# Mutating a nanobody against a metal-sulfur cluster assembly factor

The nanobody covered a surface formed by the target's N-terminal helix, the end of a later helix and the proline-rich loop after it. Nonpolar side chains made up much of this patch, with charged and polar ones along the first helix. The target was a metal-sulfur cluster assembly factor from Burkholderiales, possibly a single domain of the protein.

Target sequence: MASNPVGEALVAQARERLRQVMDPELGVNIVDLGLVESLHASAEGLALRMTLTSAACPMAESLLDEVEASLQALLPAPLQLDIELVFDPPWTPARMSAAARAQLGWGESAP

Starting nanobody (VHH): QVQLQESGGGLVQPGGSLRLSCAASGSISSIYIVGWYRQVPGKERELVATIFSDDFEYFADSARGRFTISRGNAKNTVYLQMNNLKPEDTAVYYCWSWSFDDGLRTTWGQGTQVTVSS

The two are predicted to dock like this:
Amino acid sequence: MASNPVGEALVAQARERLRQVMDPELGVNIVDLGLVESLHASAEGLALRMTLTSAACPMAESLLDEVEASLQALLPAPLQLDIELVFDPPWTPARMSAAARAQLGWGESAP
Amino acid sequence: QVQLQESGGGLVQPGGSLRLSCAASGSISSIYIVGWYRQVPGKERELVATIFSDDFEYFADSARGRFTISRGNAKNTVYLQMNNLKPEDTAVYYCWSWSFDDGLRTTWGQGTQVTVSS
């Protein structure tokens, strides 16, 4: 059987909860927008590395508070949540999912 | 200790439905996560669906829109309703749970076979 089914379940559920968290500028959930760099479970809990569409986003603190609140609900003591903002490499629109493009009315066009 | 017993597997034609049950016994009030994995012979197992104690649900992409997960009124049973079944859903389905009683222990059922074939 799986060696770490709890970690797998926690990561999967965390990703689903993050799909409920909207980027305040674009109104697209942060998973589909491509803001999640990595999401890992360990014996200590969850570690999230994420970015923003701009390093100068004035709503960054509010977004991070919402992310923290959403994920903390998954973690009974003694499991911990670690969130790190990373900006290298910077975000680009190429990181968006097909769903995000459809929601924003962005389609692909011939170059 | 928690013990899990799956049931409801069987043979079904493509497009059909099955409802799997995972009956828990023992220290069931401490269960935090219940989920379903499946394994096709020769392939790695796949997480199918989970339900947390606060009823938050997850579904793998292969199951989303076709499967639902729910809890019985007495909370000792979790159901996986599988609709519009396809041959690729053929697998042994395992219920598992994680509880915070006895040091956050993982418990597995013994599996129930689902076969989708005409």
């Amino acid at each position: 059987m799986a060696s770490n089914p709890v970690g797998e379940a926690l990561v999967a559920q965390a990703r689903e909860r993050l799909r409920q968290v909207m980027d305040p500028e674009l109104g697209v959930n942060i998973v589909d927008l491509g803001l999640v760099e990595s999401l890992h479970a360990s014996a200590e809990g969850l570690a999230l590395r994420m970015t923003l569409t701009s390093a100068a986003c004035p709503m960054a603190e509010s977004l991070l508070d919402e992310v923290e609140a959403s994920l903390q609900a998954l973690l009974p003591a003694p499991l911990q949540l670690d969130i790190e903002l990373v900006f290298d490499p910077p975000w680009t629109p190429a990181r968006m999912s097909a769903a995000a493009r459809a929601q924003l009315g962005w389609g692909e066009s011939a170059p | 200790q928690v013990q899990l017993q799956e049931s409801g597997g069987g043979l079904v034609q493509p497009g059909g439905s099955l409802r799997l049950s995972c009956a828990a016994s023992g220290s069931i009030s401490s269960i935090y996560i219940v989920g379903w994995y499946r394994q096709v012979p020769g392939k790695e197992r796949e997480l199918v669906a989970t339900i947390f104690s606060d009823d938050f649900e997850y579904f793998a992409d292969s199951a989303r829109g076709r499967f639902t997960i729910s809890r019985g009124n007495a909370k000792n049973t979790v159901y996986l309703q599988m609709n519009n079944l396809k041959p690729e859903d053929t697998a042994v389905y395992y219920c598992w749970s994680w509880s915070f009683d006895d040091g956050l222990r993982t418990t597995w059922g013994q599996g129930t076979q689902v076969t989708v074939s005409s």

Numbering runs sequentially along each chain and follows no antibody scheme. Every structure and outcome here was computed, and none was measured at the bench.

In the starting model, the binder's W96, W98 and W108 gathered around target P5, V6, A9 and L79. The CDR2 loop lay near target Q13 and R17, and Y32 of CDR1 rested on target P76. Each step mutated the incumbent, the best design up to that point, and was compared with it.

## Step 1: Y32F

Relative to the starting design, Y32F was predicted to bind better. This CDR1 residue rested on target P76 with or without its hydroxyl, and binder T50 gained a hydrogen bond to target Q13. A plain aromatic ring may suit the nonpolar proline, although the new bond could also have contributed. The mutant became the incumbent.

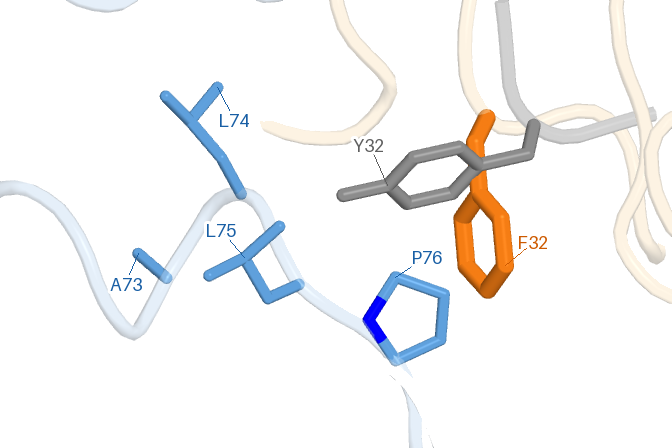
Y32F beside target A73, L74, L75 and P76, with the old side chain gray, the new one orange and target residues blue. These views use one predicted model apiece and draw its polar contacts as dashes; the text goes by what most predictions agree on, which may be fewer bonds.

## Step 2: D101G

Introduced into the binder, D101G gave a severely compromised predicted affinity. D101 in CDR3 had no persistent contact with the target, yet the mutant could not be placed reliably. The contacts did not explain this, though glycine may have made the loop too flexible. D101 was retained.

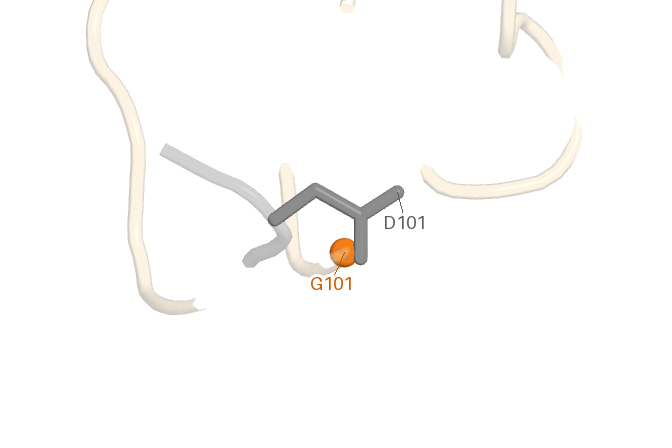
D101G, with no target residue near enough to be drawn.

## Step 3: F52E

As a result of F52E, predicted affinity was lost. In CDR2, the glutamate kept the phenylalanine's contacts with target Q13 and L74 and added a salt bridge to target R17. However, binder F56 lost its backbone hydrogen bond to target Q13 and its contact with target Q20. The new charge pair apparently did not make up for that disturbance, and F52 stayed.

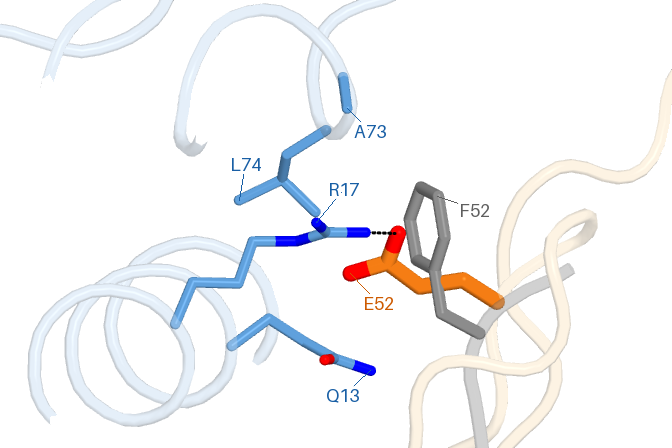
F52E with target Q13, R17, A73 and L74.

## Step 4: I51P

Following I51P, modelled binding was sharply reduced. I51 in CDR2 had only grazed target Q13, and the proline variant had no dependable binding mode. Proline removes a backbone NH and restricts the chain, so it may have distorted the support for the loop. The incumbent stood.

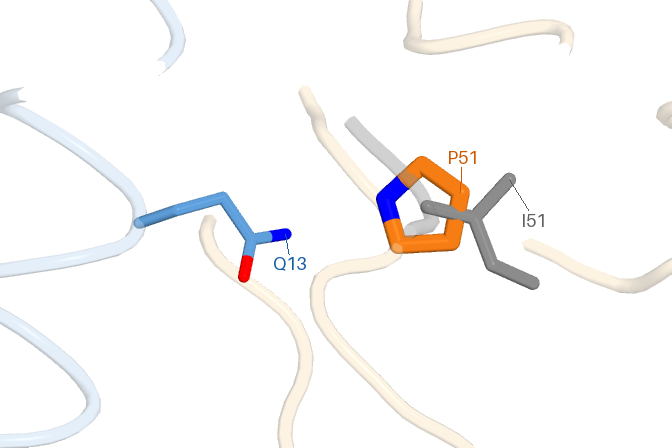
I51P overlaid on the earlier design's pose, next to target Q13.

## Step 5: F100R and D101G

Relative to the incumbent, F100R with D101G was expected to bind far worse, and the complex was left uncertain. In CDR3, F100 had lain against target P76, A77 and P78, while D101 made no lasting contact. Arginine seems a poor match for that nonpolar loop, but D101G alone had already caused a large drop, so the arginine's effect could not be read. Neither was kept.

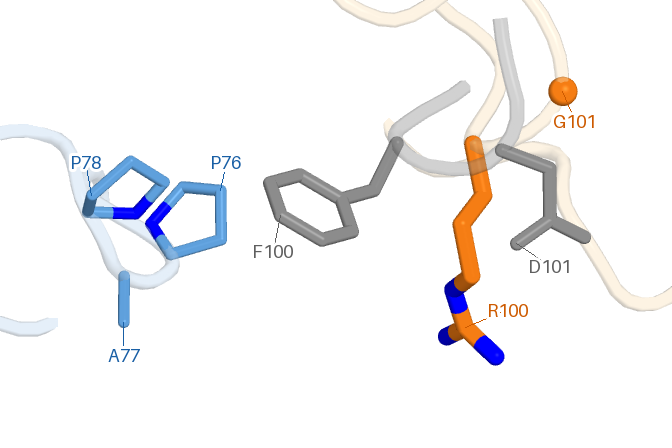
F100R and D101G superposed on the earlier design's pose, with target P76, A77 and P78.

## Step 6: F56W

Introduced into CDR2, F56W gave a much lower predicted affinity. F56 had lain along target E16, R17 and Q20 while its backbone hydrogen-bonded to target Q13. With tryptophan, no reliable arrangement emerged. The larger ring may not have fitted against the helix without displacing that backbone, and the mutation was dropped.

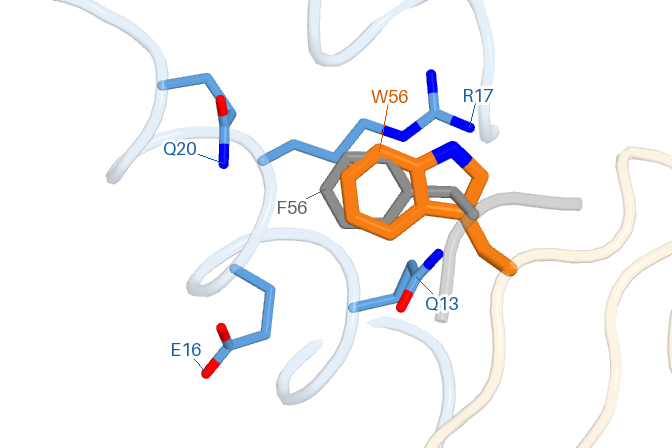
F56W with target Q13, E16, R17 and Q20.

## Step 7: Y58E and L104V

As a result of Y58E and L104V, much of the computed affinity was lost, along with any well-defined pose. Y58 in CDR2 had covered target A12, and L104 in CDR3 had touched target A43. Both replacements reduced nonpolar surface, and the glutamate may have been repelled by nearby target E16. Their effects could not be separated, and both were discarded.

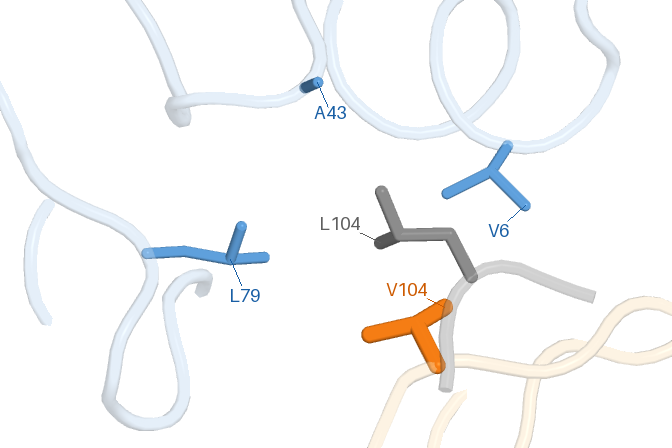
L104V placed on the earlier design's pose, with target V6, A43 and L79.

## Step 8: I51L and D54S

Following I51L and D54S, predicted binding was greatly reduced, and the binder's position became unclear. Within CDR2, I51 had scarcely reached target Q13, whereas D54 formed a salt bridge with target R17. Serine cannot supply that charge, but leucine's different branching could also have unsettled the loop. The pair was not carried forward.

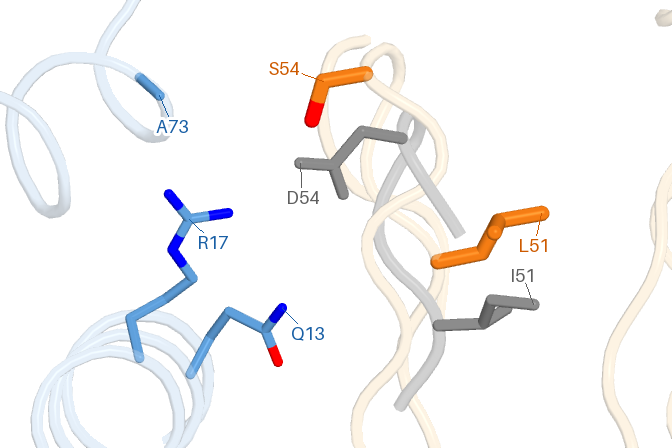
I51L and D54S with target Q13, R17 and A73.

## Step 9: Y58W and W96T

Relative to the incumbent, Y58W with W96T was predicted to bind much more weakly, with no trustworthy pose. Binder Y58 had met target A12, and W96 in CDR3 had spanned target P5, V6 and A9. Threonine is too small to cover that stretch of helix, although added bulk at binder position 58 might equally have been responsible. Both original residues stayed.

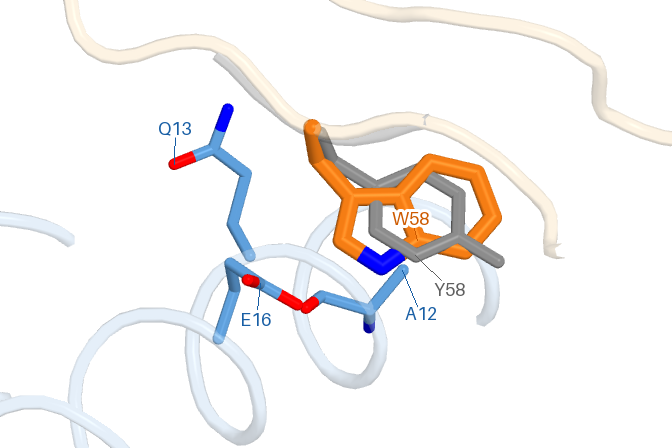
Y58W overlaid on the earlier design's pose, with target A12, Q13 and E16.

## Step 10: F32D

Introduced into CDR1, F32D gave a heavily compromised predicted affinity. The phenylalanine had rested on target P76, and the aspartate variant found no convincing fit. Tyrosine and phenylalanine had both supported a complex, which suggested that the proline favored a ring over a small charged group. F32 remained.

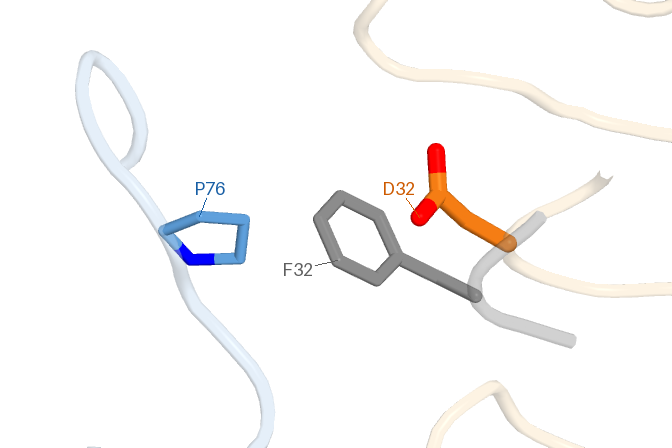
F32D beside target P76.

## Step 11: I51N

As a result of I51N, modelled affinity fell steeply, and the docking became uncertain. The marginal contact between binder I51 and target Q13 hardly accounted for this. In nanobodies this side chain usually points into the fold, where a polar amide could weaken the base of CDR2. The incumbent was unchanged.

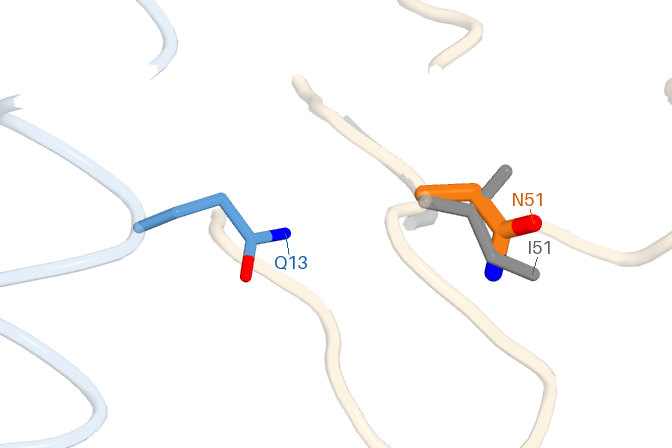
I51N superposed on the earlier design's pose, near target Q13.

## Step 12: T106S

Following T106S, predicted binding was greatly enhanced. T106 in CDR3 had pressed against target P5, whereas serine only brushed target P5 and V6. Removing a methyl group may have relieved crowding at the start of the helix, though the contacts alone did not explain so large a gain. This design, carrying Y32F and T106S, became the incumbent.

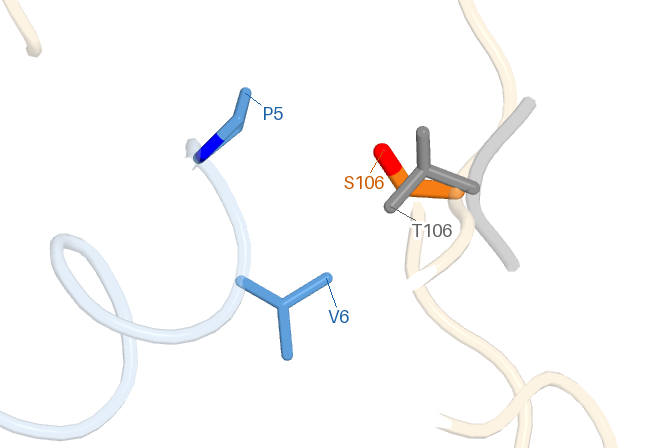
T106S with target P5 and V6.

## Step 13: W98R

Relative to the new incumbent, W98R was expected to bind far worse. W98 in CDR3 had bridged the target's helix and loop, touching V6, L10, P76 and L79. The arginine variant could not be positioned with any certainty, plausibly because a flexible, charged chain had replaced a broad ring in a hydrophobic site. W98 was kept.

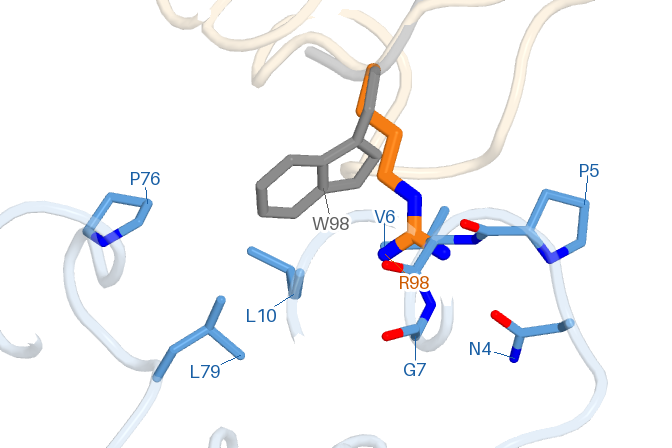
W98R placed on the earlier design's pose, among target residues including V6, L10, P76 and L79.

## Step 14: I51T

Introduced into the binder, I51T gave a far weaker computed affinity and no settled complex. Threonine keeps isoleucine's beta branching but is smaller and more polar. Every variant at this position had now fared badly despite its minimal contact with target Q13, which pointed to a structural role for isoleucine. It stayed in place.

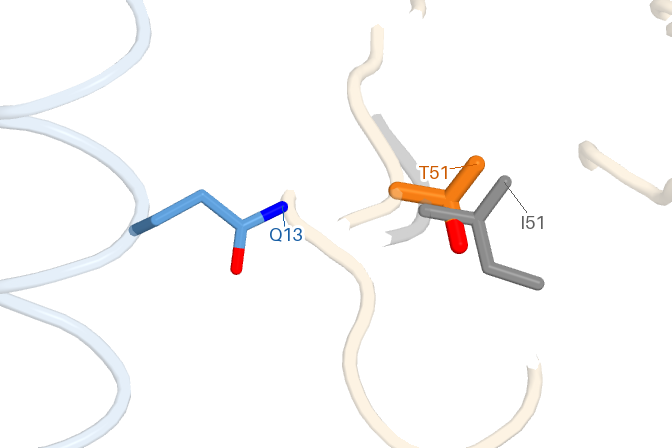
I51T next to target Q13.

## Step 15: I33Y and F52Y

As a result of I33Y and F52Y, a large share of predicted affinity was lost. In CDR1, Y33 extended the isoleucine's contact with target L10 to A9 and Q13. In CDR2, Y52 still touched target L74 and hydrogen-bonded to its backbone, but left target Q13. Binder W98 lost target L10, while binder R64 moved away from the like charge of target R19.

The two larger side chains may have crowded the site, but the mixed contact changes gave no clear cause. Neither mutation was adopted.

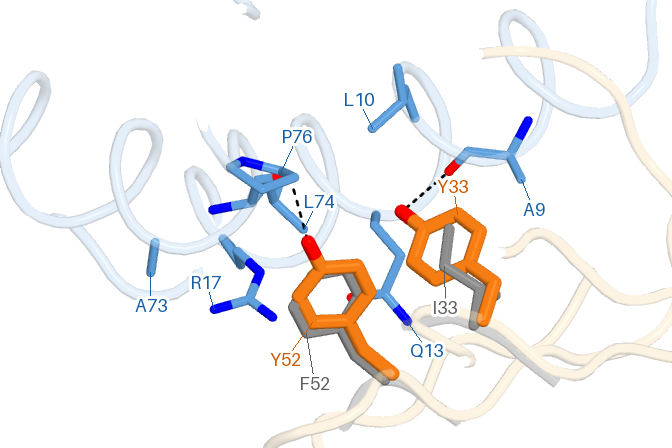
I33Y and F52Y with target residues including A9, L10, Q13 and L74.

## Step 16: F52D and S53R

Following F52D and S53R, modelled binding was enhanced. In CDR2, D52 kept the contacts with target Q13 and L74, and added a hydrogen bond to that glutamine and a salt bridge to target R17. Binder position 53 had no stable contact before or after. Binder F32 gained target L74 and L75, and binder I33 gained target A9. Meanwhile, binder Y37 lost its hydrogen bond and packing with target E8, and binder F56 lost target E16.

Unlike the glutamate in step 3, the shorter aspartate reached target R17 without costing binder F56 its backbone hydrogen bond. That may explain the difference, but S53R came with it and T106S was now present, so aspartate could not take sole credit. Both mutations joined the incumbent.

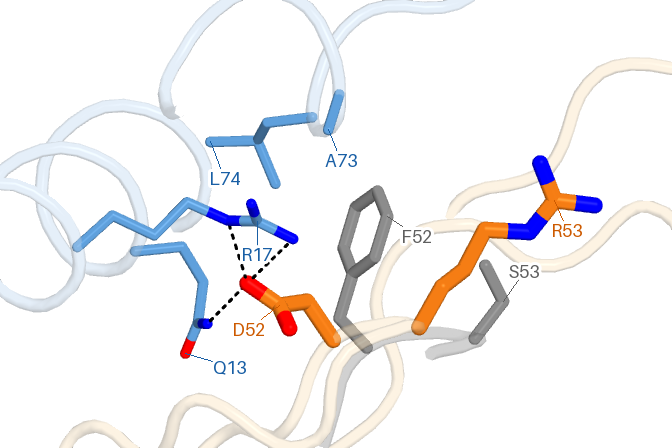
F52D and S53R with target Q13, R17, A73 and L74.

## Step 17: L104A

Relative to the incumbent, L104A was predicted to bind about the same. L104 in CDR3 had by now settled against target P76 and L79, and alanine made no regular contact. That packing seemed dispensable, perhaps because binder W98 touched the same residues. With no clear gain, L104 was retained.

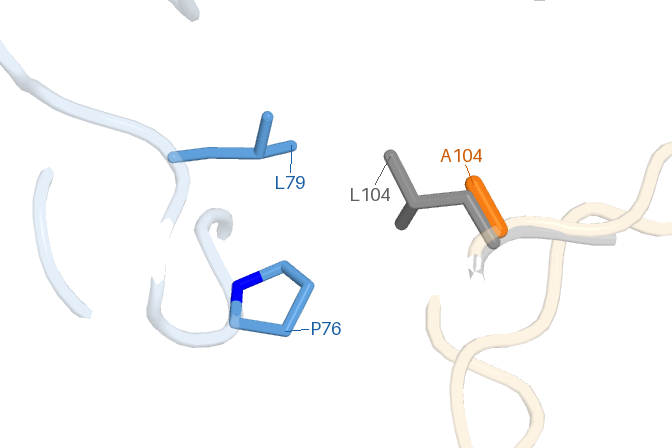
L104A with target P76 and L79.

## Step 18: F32Y and F100S

Introduced together, F32Y and F100S left predicted affinity roughly conserved. In CDR1, Y32 kept target L74 and P76 but lost L75. In CDR3, S100 kept target P76 but lost P78, and binder L104 slipped off target P76. These contacts may have been peripheral, though the mutations could have offset each other. The incumbent stood.

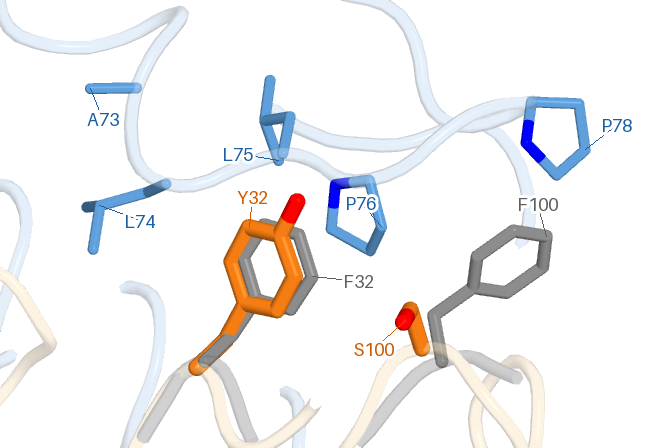
F32Y and F100S with target A73, L74, L75, P76 and P78.

## The best design

The best design came from step 16 and carried Y32F, F52D, S53R and T106S. It was predicted to bind far better than the starting nanobody, and its interface was modelled with confidence.

Final sequence: QVQLQESGGGLVQPGGSLRLSCAASGSISSIFIVGWYRQVPGKERELVATIDRDDFEYFADSARGRFTISRGNAKNTVYLQMNNLKPEDTAVYYCWSWSFDDGLRSTWGQGTQVTVSS

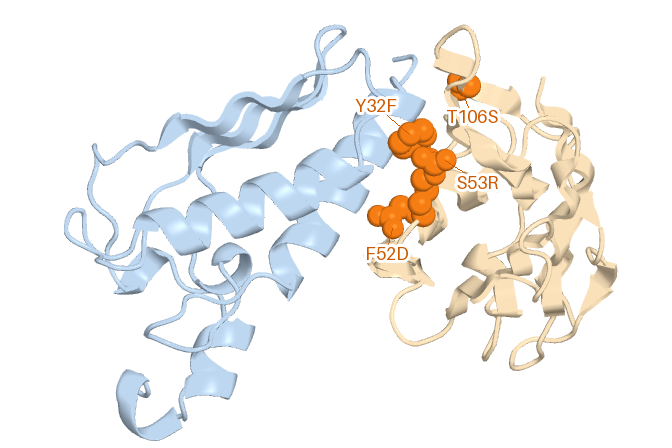
The whole final complex, with the target pale blue, the binder pale orange and side chains that differ from the start as orange spheres.

## What the target wants from a binder

The predictions favored broad aromatic cover over the target's nonpolar patch. Binder W98 joined target V6 and L10 to P76 and L79, and binder W96 covered target P5, V6 and A9, although it was never changed alone. Binder position 32 needed a ring against target P76, with phenylalanine ahead in the direct comparison. Beside target P5, serine was strongly preferred to threonine at binder position 106.

On the polar side, the favored design placed short acids, D52 and D54, against target R17, though neither was tested in isolation. Binder T50, D52, F56 and Y58 hydrogen-bonded to target Q13, the last two through backbone contacts. Phenylalanine suited binder position 56 much better than tryptophan.

The predictions argued against charge at binder positions 32 and 98, glutamate in place of F52, and paired tyrosines at 33 and 52. They also favored leaving binder I51 and D101 alone despite their scant contact with the target. Binder L104, and more tentatively F100, tolerated smaller side chains in the best design. Added contacts or a new salt bridge did not by themselves ensure better predicted binding.